An arginine on a loop, just ahead of a helix whose first backbone groups lie exposed, marks this site on a winged helix-turn-helix transcriptional regulator from Demequina. All structures and outcomes here are computed predictions, not measurements.

The target sequence: MADNGPDPTLVVSVFARECTSRALFEDVTGKWASLVLLALDEGPRRFGELRRRVEGVSEKMLSQALKTLEGGGMVARTAHPQSPPRVDYELTELGAQVAARLRGLALLLEDTAAARLSD

The starting design, a 93-residue minibinder: SDDEEEARRRRNSPEFQELYRRLKESIERRLAERGKLEEYRAAARDAGGNEVDEFQAAAVLLGASDEVFEAIAIFLAGIDDDPAEVLERYLAQ

In silico complex, binder last:
Amino acid sequence: MADNGPDPTLVVSVFARECTSRALFEDVTGKWASLVLLALDEGPRRFGELRRRVEGVSEKMLSQALKTLEGGGMVARTAHPQSPPRVDYELTELGAQVAARLRGLALLLEDTAAARLSD
Amino acid sequence: SDDEEEARRRRNSPEFQELYRRLKESIERRLAERGKLEEYRAAARDAGGNEVDEFQAAAVLLGASDEVFEAIAIFLAGIDDDPAEVLERYLAQ
């Protein structure tokens, strides 16, 4: 019962190319995927709303980012069958945790940029 | 970008236009058969002109699979890949 420490024969690392954690890391650090996660941290959004919120993303790149994030378990597609029917995208629990950490990074960078403008 | 230019070229191709026409006609026919065409038109107005949102609303009304949802988004975005096979299977039903 090794319930408290890492198993020394099982190593999970984002530096290992074939590790699942590496794939997840690459999914969330993609140029558009990270911005999509940040946009969805503001609340559920439909495809067109995401495209407008993430300035510069093409429909192709947005569709790709959403597919990647859905496959990684970060984003869920939610069908709303009532008045009017629509599809929203929203963060999963894991996606929300990732987005919160990305928001911390974004705030640091925004603060850095703001400080440089004061120079 | 090259990807955006490629997407525009595909959207203007005869193959894209024909599949788009067939998809649109099939979806509207199926919605009408189920008495849901007006509900779709309300959803299309709510989508504000975004074709992906419009067809995703139609897919909801028709009970389409996740595979069809993805194929619609990829196809309308002009990505080259082969969602056409999924859409053709859907259209054949």

That arginine is the target's R46. The binder's D46 and D53 both form salt bridges with it, and D53 also hydrogen-bonds to the backbone of target F47 and G48. Binder helices 3 and 4 lie against the target loop carrying P81, P84 and P85, while helix 5 reaches the target's strand residues R77 and V87 and the helix bearing E59.

Trial 1 changes E to R at position 4, E to Q at 39, A to L at 42 and D to S at 53. The predicted effect is that binding gets far weaker. No reliable bound pose emerges. Serine lacks the charge and reach that D53 brings to target R46 and the adjacent backbone, a plausible cause, though the other edits may contribute.

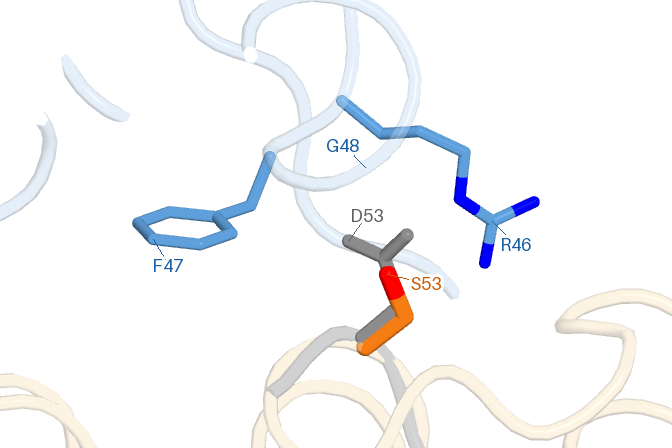
D to S at position 53 beside target R46, F47 and G48, with the old side chain gray, the new one orange and target residues blue. Here and below, any dashes link polar atoms that lie close in one sampled model; the text counts only contacts that most of the models share.

Trial 2 changes D to T at position 46, in helix 3, and leaves predicted affinity about unchanged. Threonine keeps the backbone hydrogen bond to target R46 and the contact with target P84, and replaces the salt bridge with a hydrogen bond. A small polar group seems sufficient here. The working design keeps its aspartate.

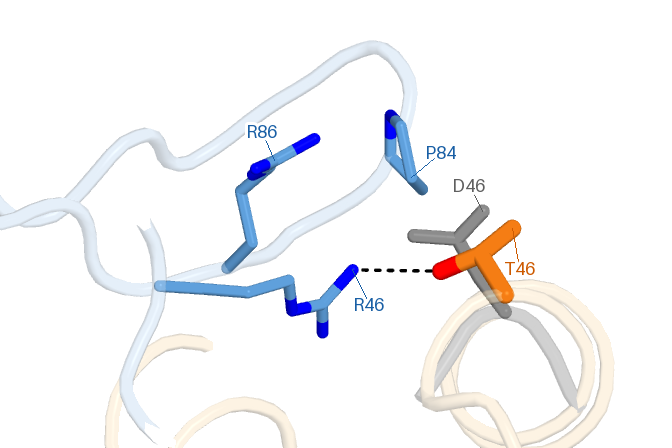
D to T at position 46, with target R46, P84 and R86.

Trial 3 combines E to I at position 39, N to Y at 50, V to G at 60 and E to L at 70. In short, the prediction is far worse, with no dependable placement of the binder. Glycine removes the side chain that rests on target A79, P81 and P85, and leucine cannot keep binder E70's salt bridge to target R77. Either loss could matter, as could a bulky ring beside target G48.

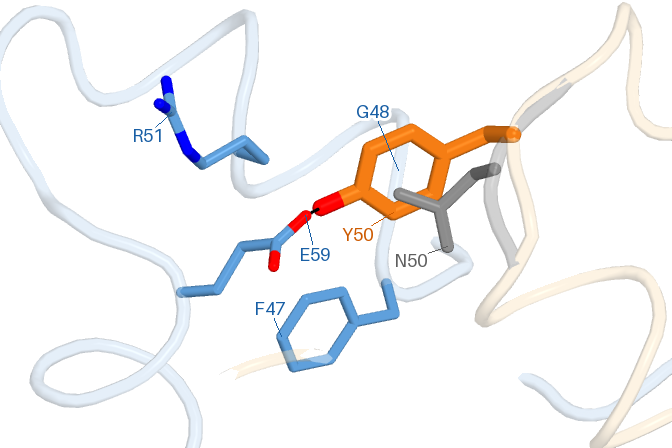
N to Y at position 50, with target F47, G48, R51 and E59.

Trial 4 changes A to H at position 43, N to Q at 50, V to I at 52 and E to K at 70. Binding is expected to get far weaker, and the pose becomes uncertain. The first three edits enlarge residues touching target P85, G48 and F47 respectively, while the fourth reverses the charge facing target R77. Crowding and repulsion are both possible explanations.

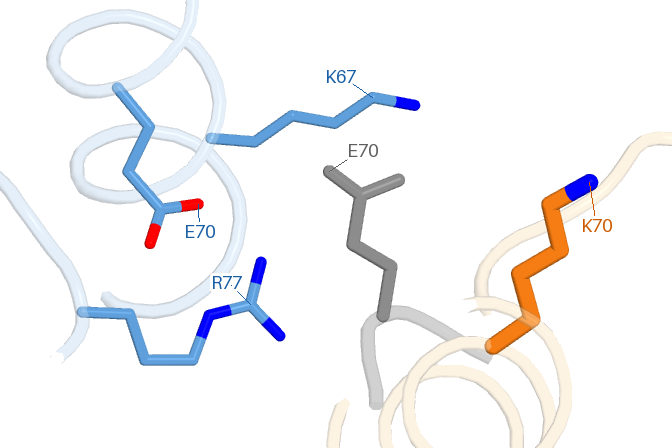
E to K at binder position 70, with the target's K67, E70 and R77.

Trial 5 changes F to R at position 69, in helix 5, and lowers predicted affinity sharply. The phenylalanine lies against target R77 and V87, and the variant has no convincing bound arrangement. A positive charge probably sits badly between another arginine and a nonpolar valine.

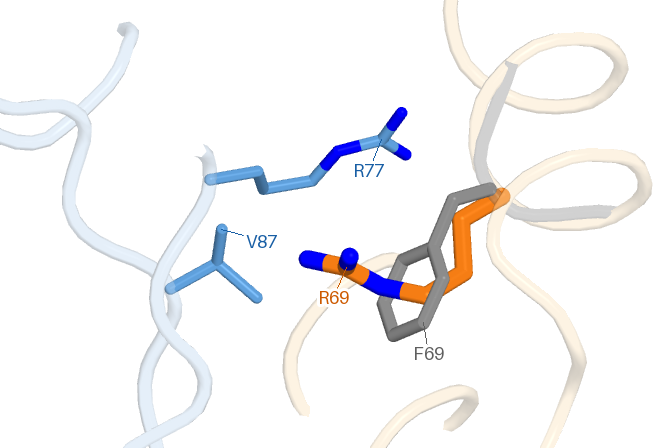
F to R at position 69, with target R77 and V87.

Trial 6 changes A to L at position 73, a turn further along helix 5. In a word, the prediction is better. Alanine only grazes target S63, whereas leucine reaches the ring of target F47, probably burying nonpolar surface that a methyl group cannot cover. A salt bridge also appears between binder R11 and target E59. L73 enters the working design.

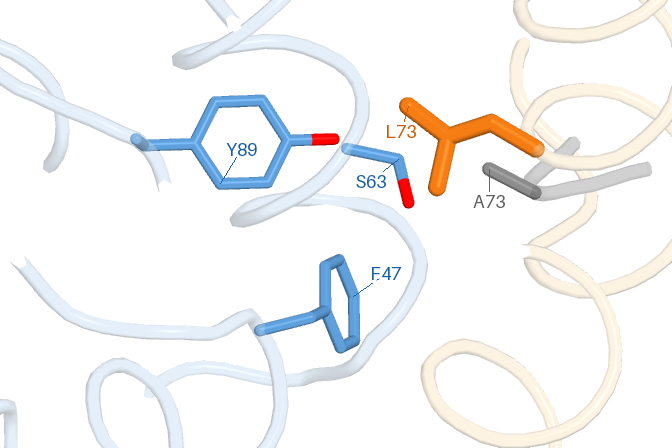
A to L at position 73, with target F47, S63 and Y89.

Trial 7 changes D to H at position 53, in helix 4. The predicted effect is far weaker binding, without a trustworthy pose. Aspartate pairs with target R46 while accepting hydrogen bonds from the backbone of target F47 and G48, at the start of a helix, where negative charge is generally favored. Histidine, larger and mostly neutral, presumably cannot fill both roles.

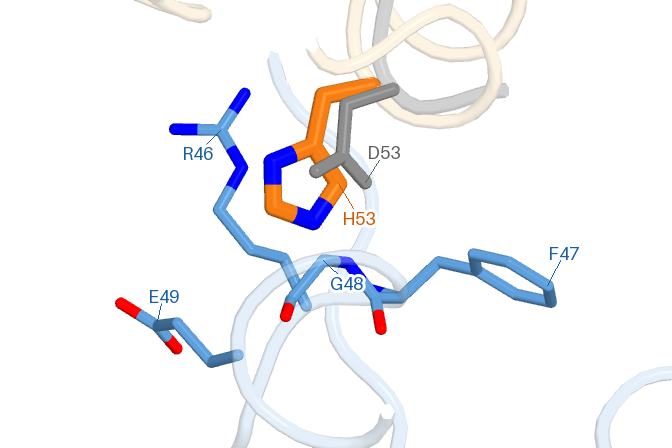
D to H at position 53, with target R46, F47, G48 and E49.

Trial 8 edits helix 3: L to E at position 37, E to Q at 39, A to V at 44 and R to E at 45. Together they raise predicted affinity, and all four join the working design. Q39 brushes target P81 as well as P85, and the other three have no lasting target contact before or after. The contacts do not explain the gain.

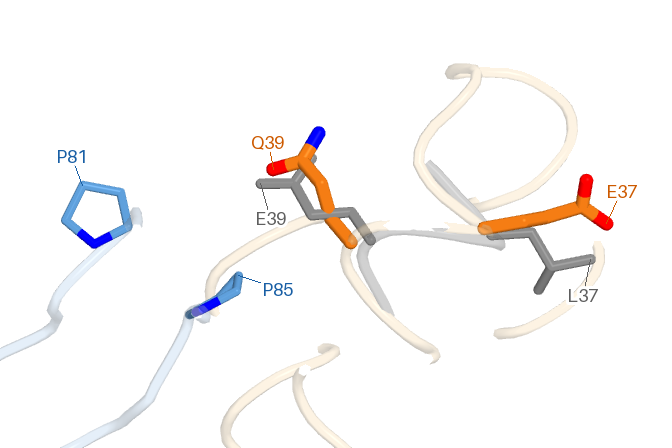
E to Q at position 39 and L to E at 37, with target P81 and P85.

Trial 9 changes Q to M at position 56, in helix 4. The computed verdict, in a word, is neutral. Methionine still lies on target V87 but gives up the hydrogen bond to target Y89. Elsewhere, binder V60 gains contact with target P85 and binder D66 loses its salt bridge to target R77. These changes may roughly cancel, and Q56 stays.

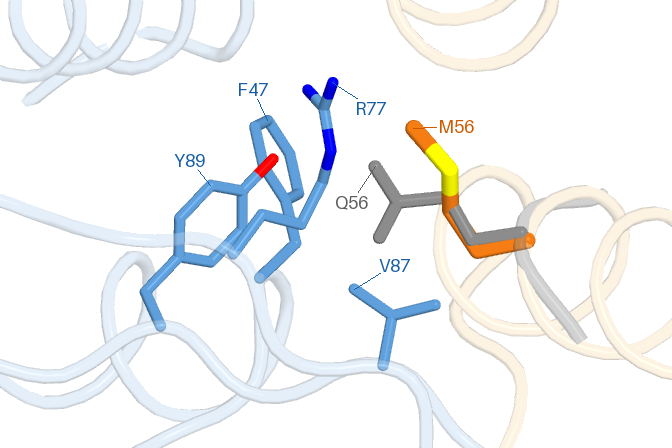
Q to M at position 56, with target F47, R77, V87 and Y89.

Trial 10 changes D to L at position 3, in helix 1. Binding is predicted to get weaker. Aspartate sits against target S58 and hydrogen-bonds to it, while leucine only skims target K60. The edit appears to surrender a polar contact without burying much in exchange.

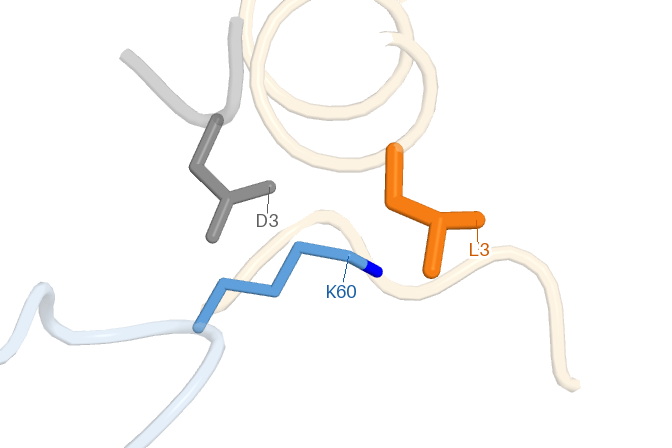
D to L at position 3, with target K60.

Trial 11 combines D to Q at position 3, A to L at 57, D to E at 66 and I to K at 79. The set lowers modelled affinity greatly, and the binder shifts on the target. Q3 meets target K60 instead of S58, L57 meets target R86, and E66 keeps the bridge to target R77. Position 79 leaves target S63 and Q64 for K60, with its new positive charge near target K67. Binder D80 and D81 lose their bridges to those two lysines. Repulsion may drive the shift, but no edit is isolated.

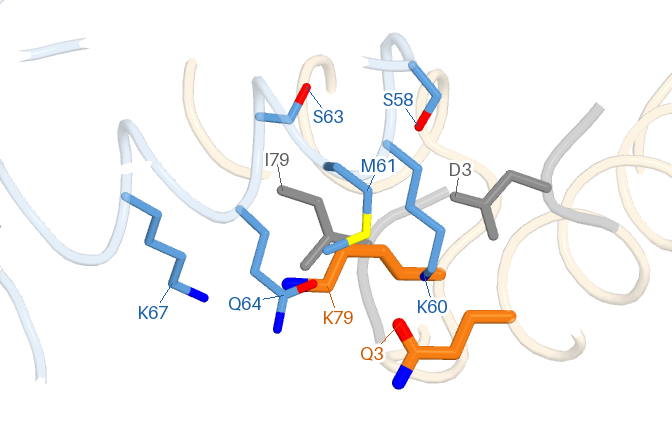
I to K at position 79 and D to Q at 3, with target S58, K60, M61, S63, Q64 and K67.

Trial 12 changes L to F at position 61, in helix 4. Put briefly, the prediction is far worse. Both side chains rest on target P85, so the contacts alone do not account for the drop. The rigid ring may fit this spot less well than leucine.

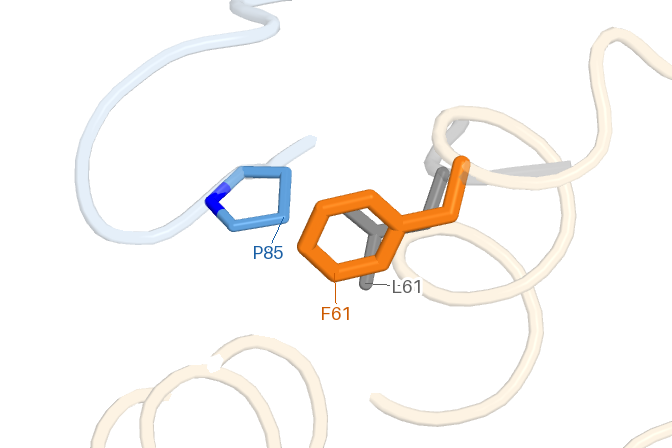
L to F at position 61, with target P85.

Trial 13 changes E to Y at position 6, D to W at 46, D to E at 53 and L to W at 61. The expected effect is far weaker binding. The rings all find partners: Y6 on target K60, W46 on target R46 and P84, and W61 on target P84 and P85. However, position 46 loses its polar bonds to the arginine, E53 keeps its salt bridge but loses target F47, and binder N50 leaves target G48. Added bulk seems a poor substitute for precise polar contacts.

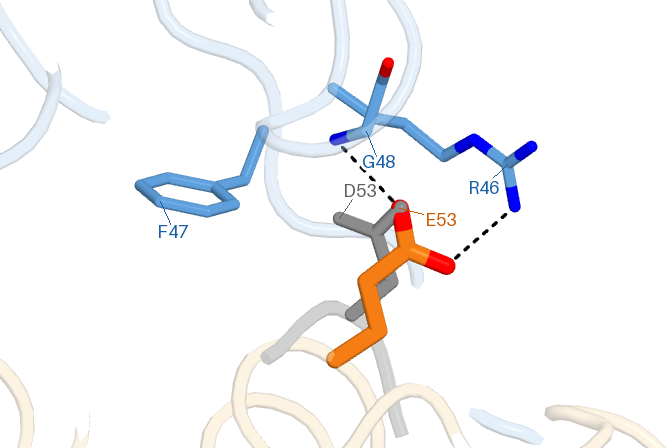
D to E at position 53, with target R46, F47 and G48.

Trial 14 combines I to F at position 27, N to D at 50, F to L at 69 and I to D at 74. This raises predicted affinity, and the working design takes all four. D50 stays on target G48 and gains a salt bridge to target R51, despite nearby target E59. D74 turns a faint contact with target K67 into another bridge. L69 holds target V87 but no longer R77, and position 27 remains without a steady target contact. Binder D53, Q56 and V60 respectively lose packing against target F47, a hydrogen bond to target Y89 and contact with target A79. The new charge pairs may outweigh these losses, though the credit belongs to the set.

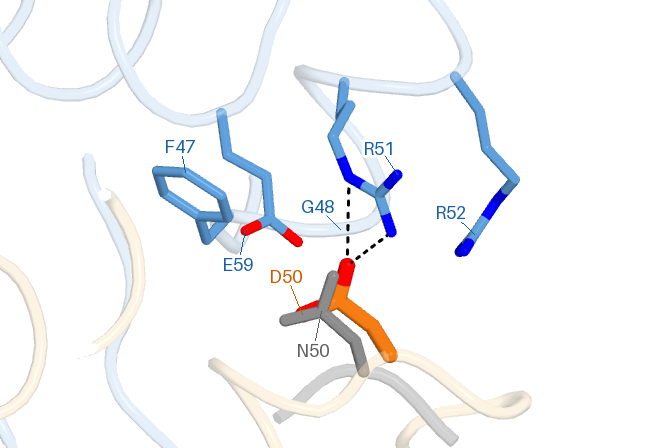
N to D at position 50, with target F47, G48, R51, R52 and E59.

Trial 15 changes D to E at position 3, G to H at 48, Q to M at 56 and D to A at 66. In a word, the prediction is neutral, and none is kept. E3 trades target S58 for M61, H48 only grazes target R46, and M56 remains on target V87. A66 makes a backbone hydrogen bond to target R77 in place of a salt bridge, and binder E6 loses its bridge to target K60. These contacts appear exchangeable, at least in this combination.

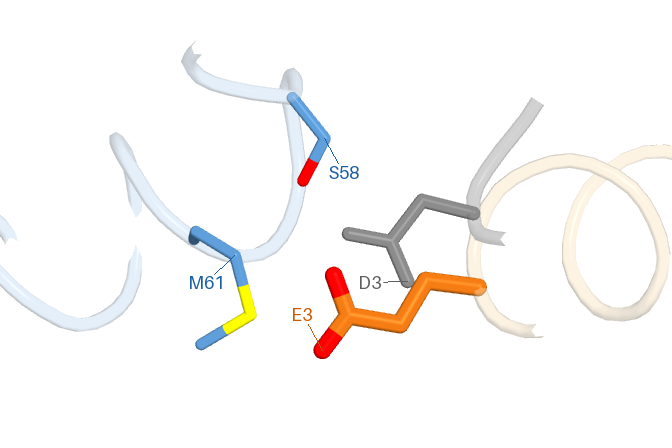
D to E at position 3, with target S58 and M61.

Trial 16 changes D to N at position 3, D to V at 53, V to Y at 60 and L to R at 73. Binding is predicted to get far weaker, and no credible complex forms. Valine cannot make D53's polar bonds, arginine puts a charge where leucine covers target F47 and S63, and tyrosine may crowd target P81 and P85. Trial 7 suggests that losing D53 could be enough.

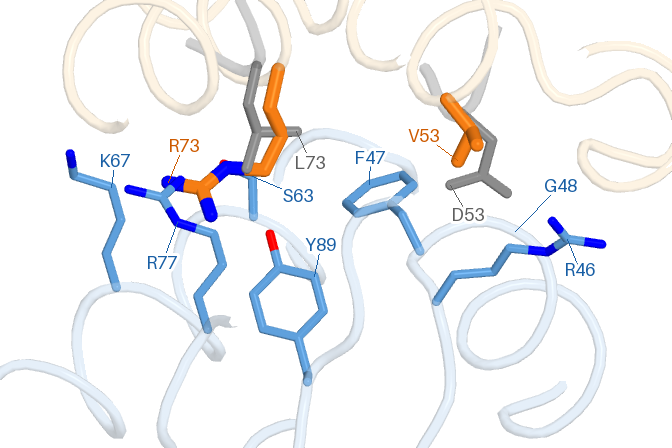
D to V at position 53 and L to R at 73, with target R46, F47, G48, S63, K67, R77 and Y89.

Trial 17 combines D to T at position 50, L to Q at 69, L to H at 73 and A to D at 77. It lowers predicted affinity steeply and leaves the pose unresolved. Threonine cannot keep the salt bridge to target R51, polar groups replace the leucines on target V87 and F47, and an acid replaces the alanine beside target E59. Any of these could contribute.

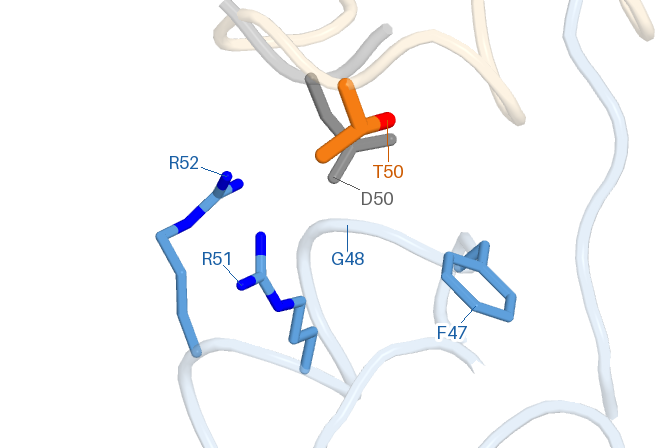
D to T at position 50, with target F47, G48, R51 and R52.

The best design overall comes from trial 14, carries the edits of trials 6, 8 and 14, and is predicted to bind far better than the start: SDDEEEARRRRNSPEFQELYRRLKESFERRLAERGKEEQYRAAVEDAGGDEVDEFQAAAVLLGASDEVLEAILDFLAGIDDDPAEVLERYLAQ

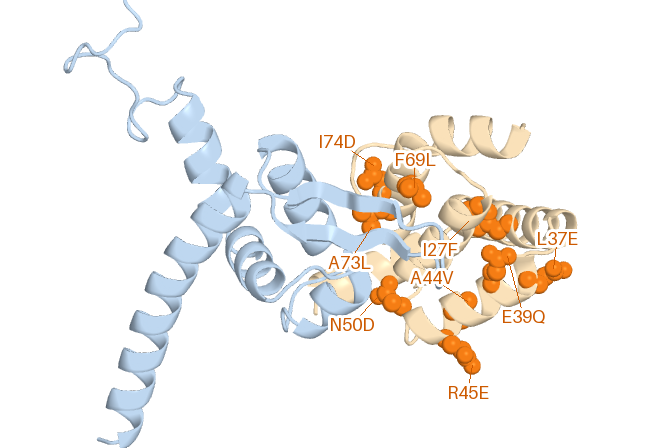
The final complex, with the target pale blue, the binder pale orange and side chains that differ from the start as orange spheres.

The predictions favor aspartate at binder position 53, where it meets target R46 and the backbone of target F47 and G48. Every variant replacing it fares far worse, although only histidine is tried alone. Nearby, position 46 accepts aspartate or threonine. Acids also appear to suit positions 50 and 74, facing target R51 and K67, with the caveat that they arrive in a group. At position 3, by target S58, aspartate does better than leucine.

Alongside these polar contacts, the predictions favor nonpolar side chains of fitting size: leucine at 73 against target F47, leucine or phenylalanine at 69 against target V87, and leucine at 61, which joins binder A43, A57 and V60 around target P85. Position 56 takes glutamine or methionine. The clearest things to avoid are losing D53, arginine at 69 and phenylalanine at 61. Combined edits also argue, less firmly, against positive charges near target K67 and R77, polar replacements for L73, and large rings against the target's proline-rich loop.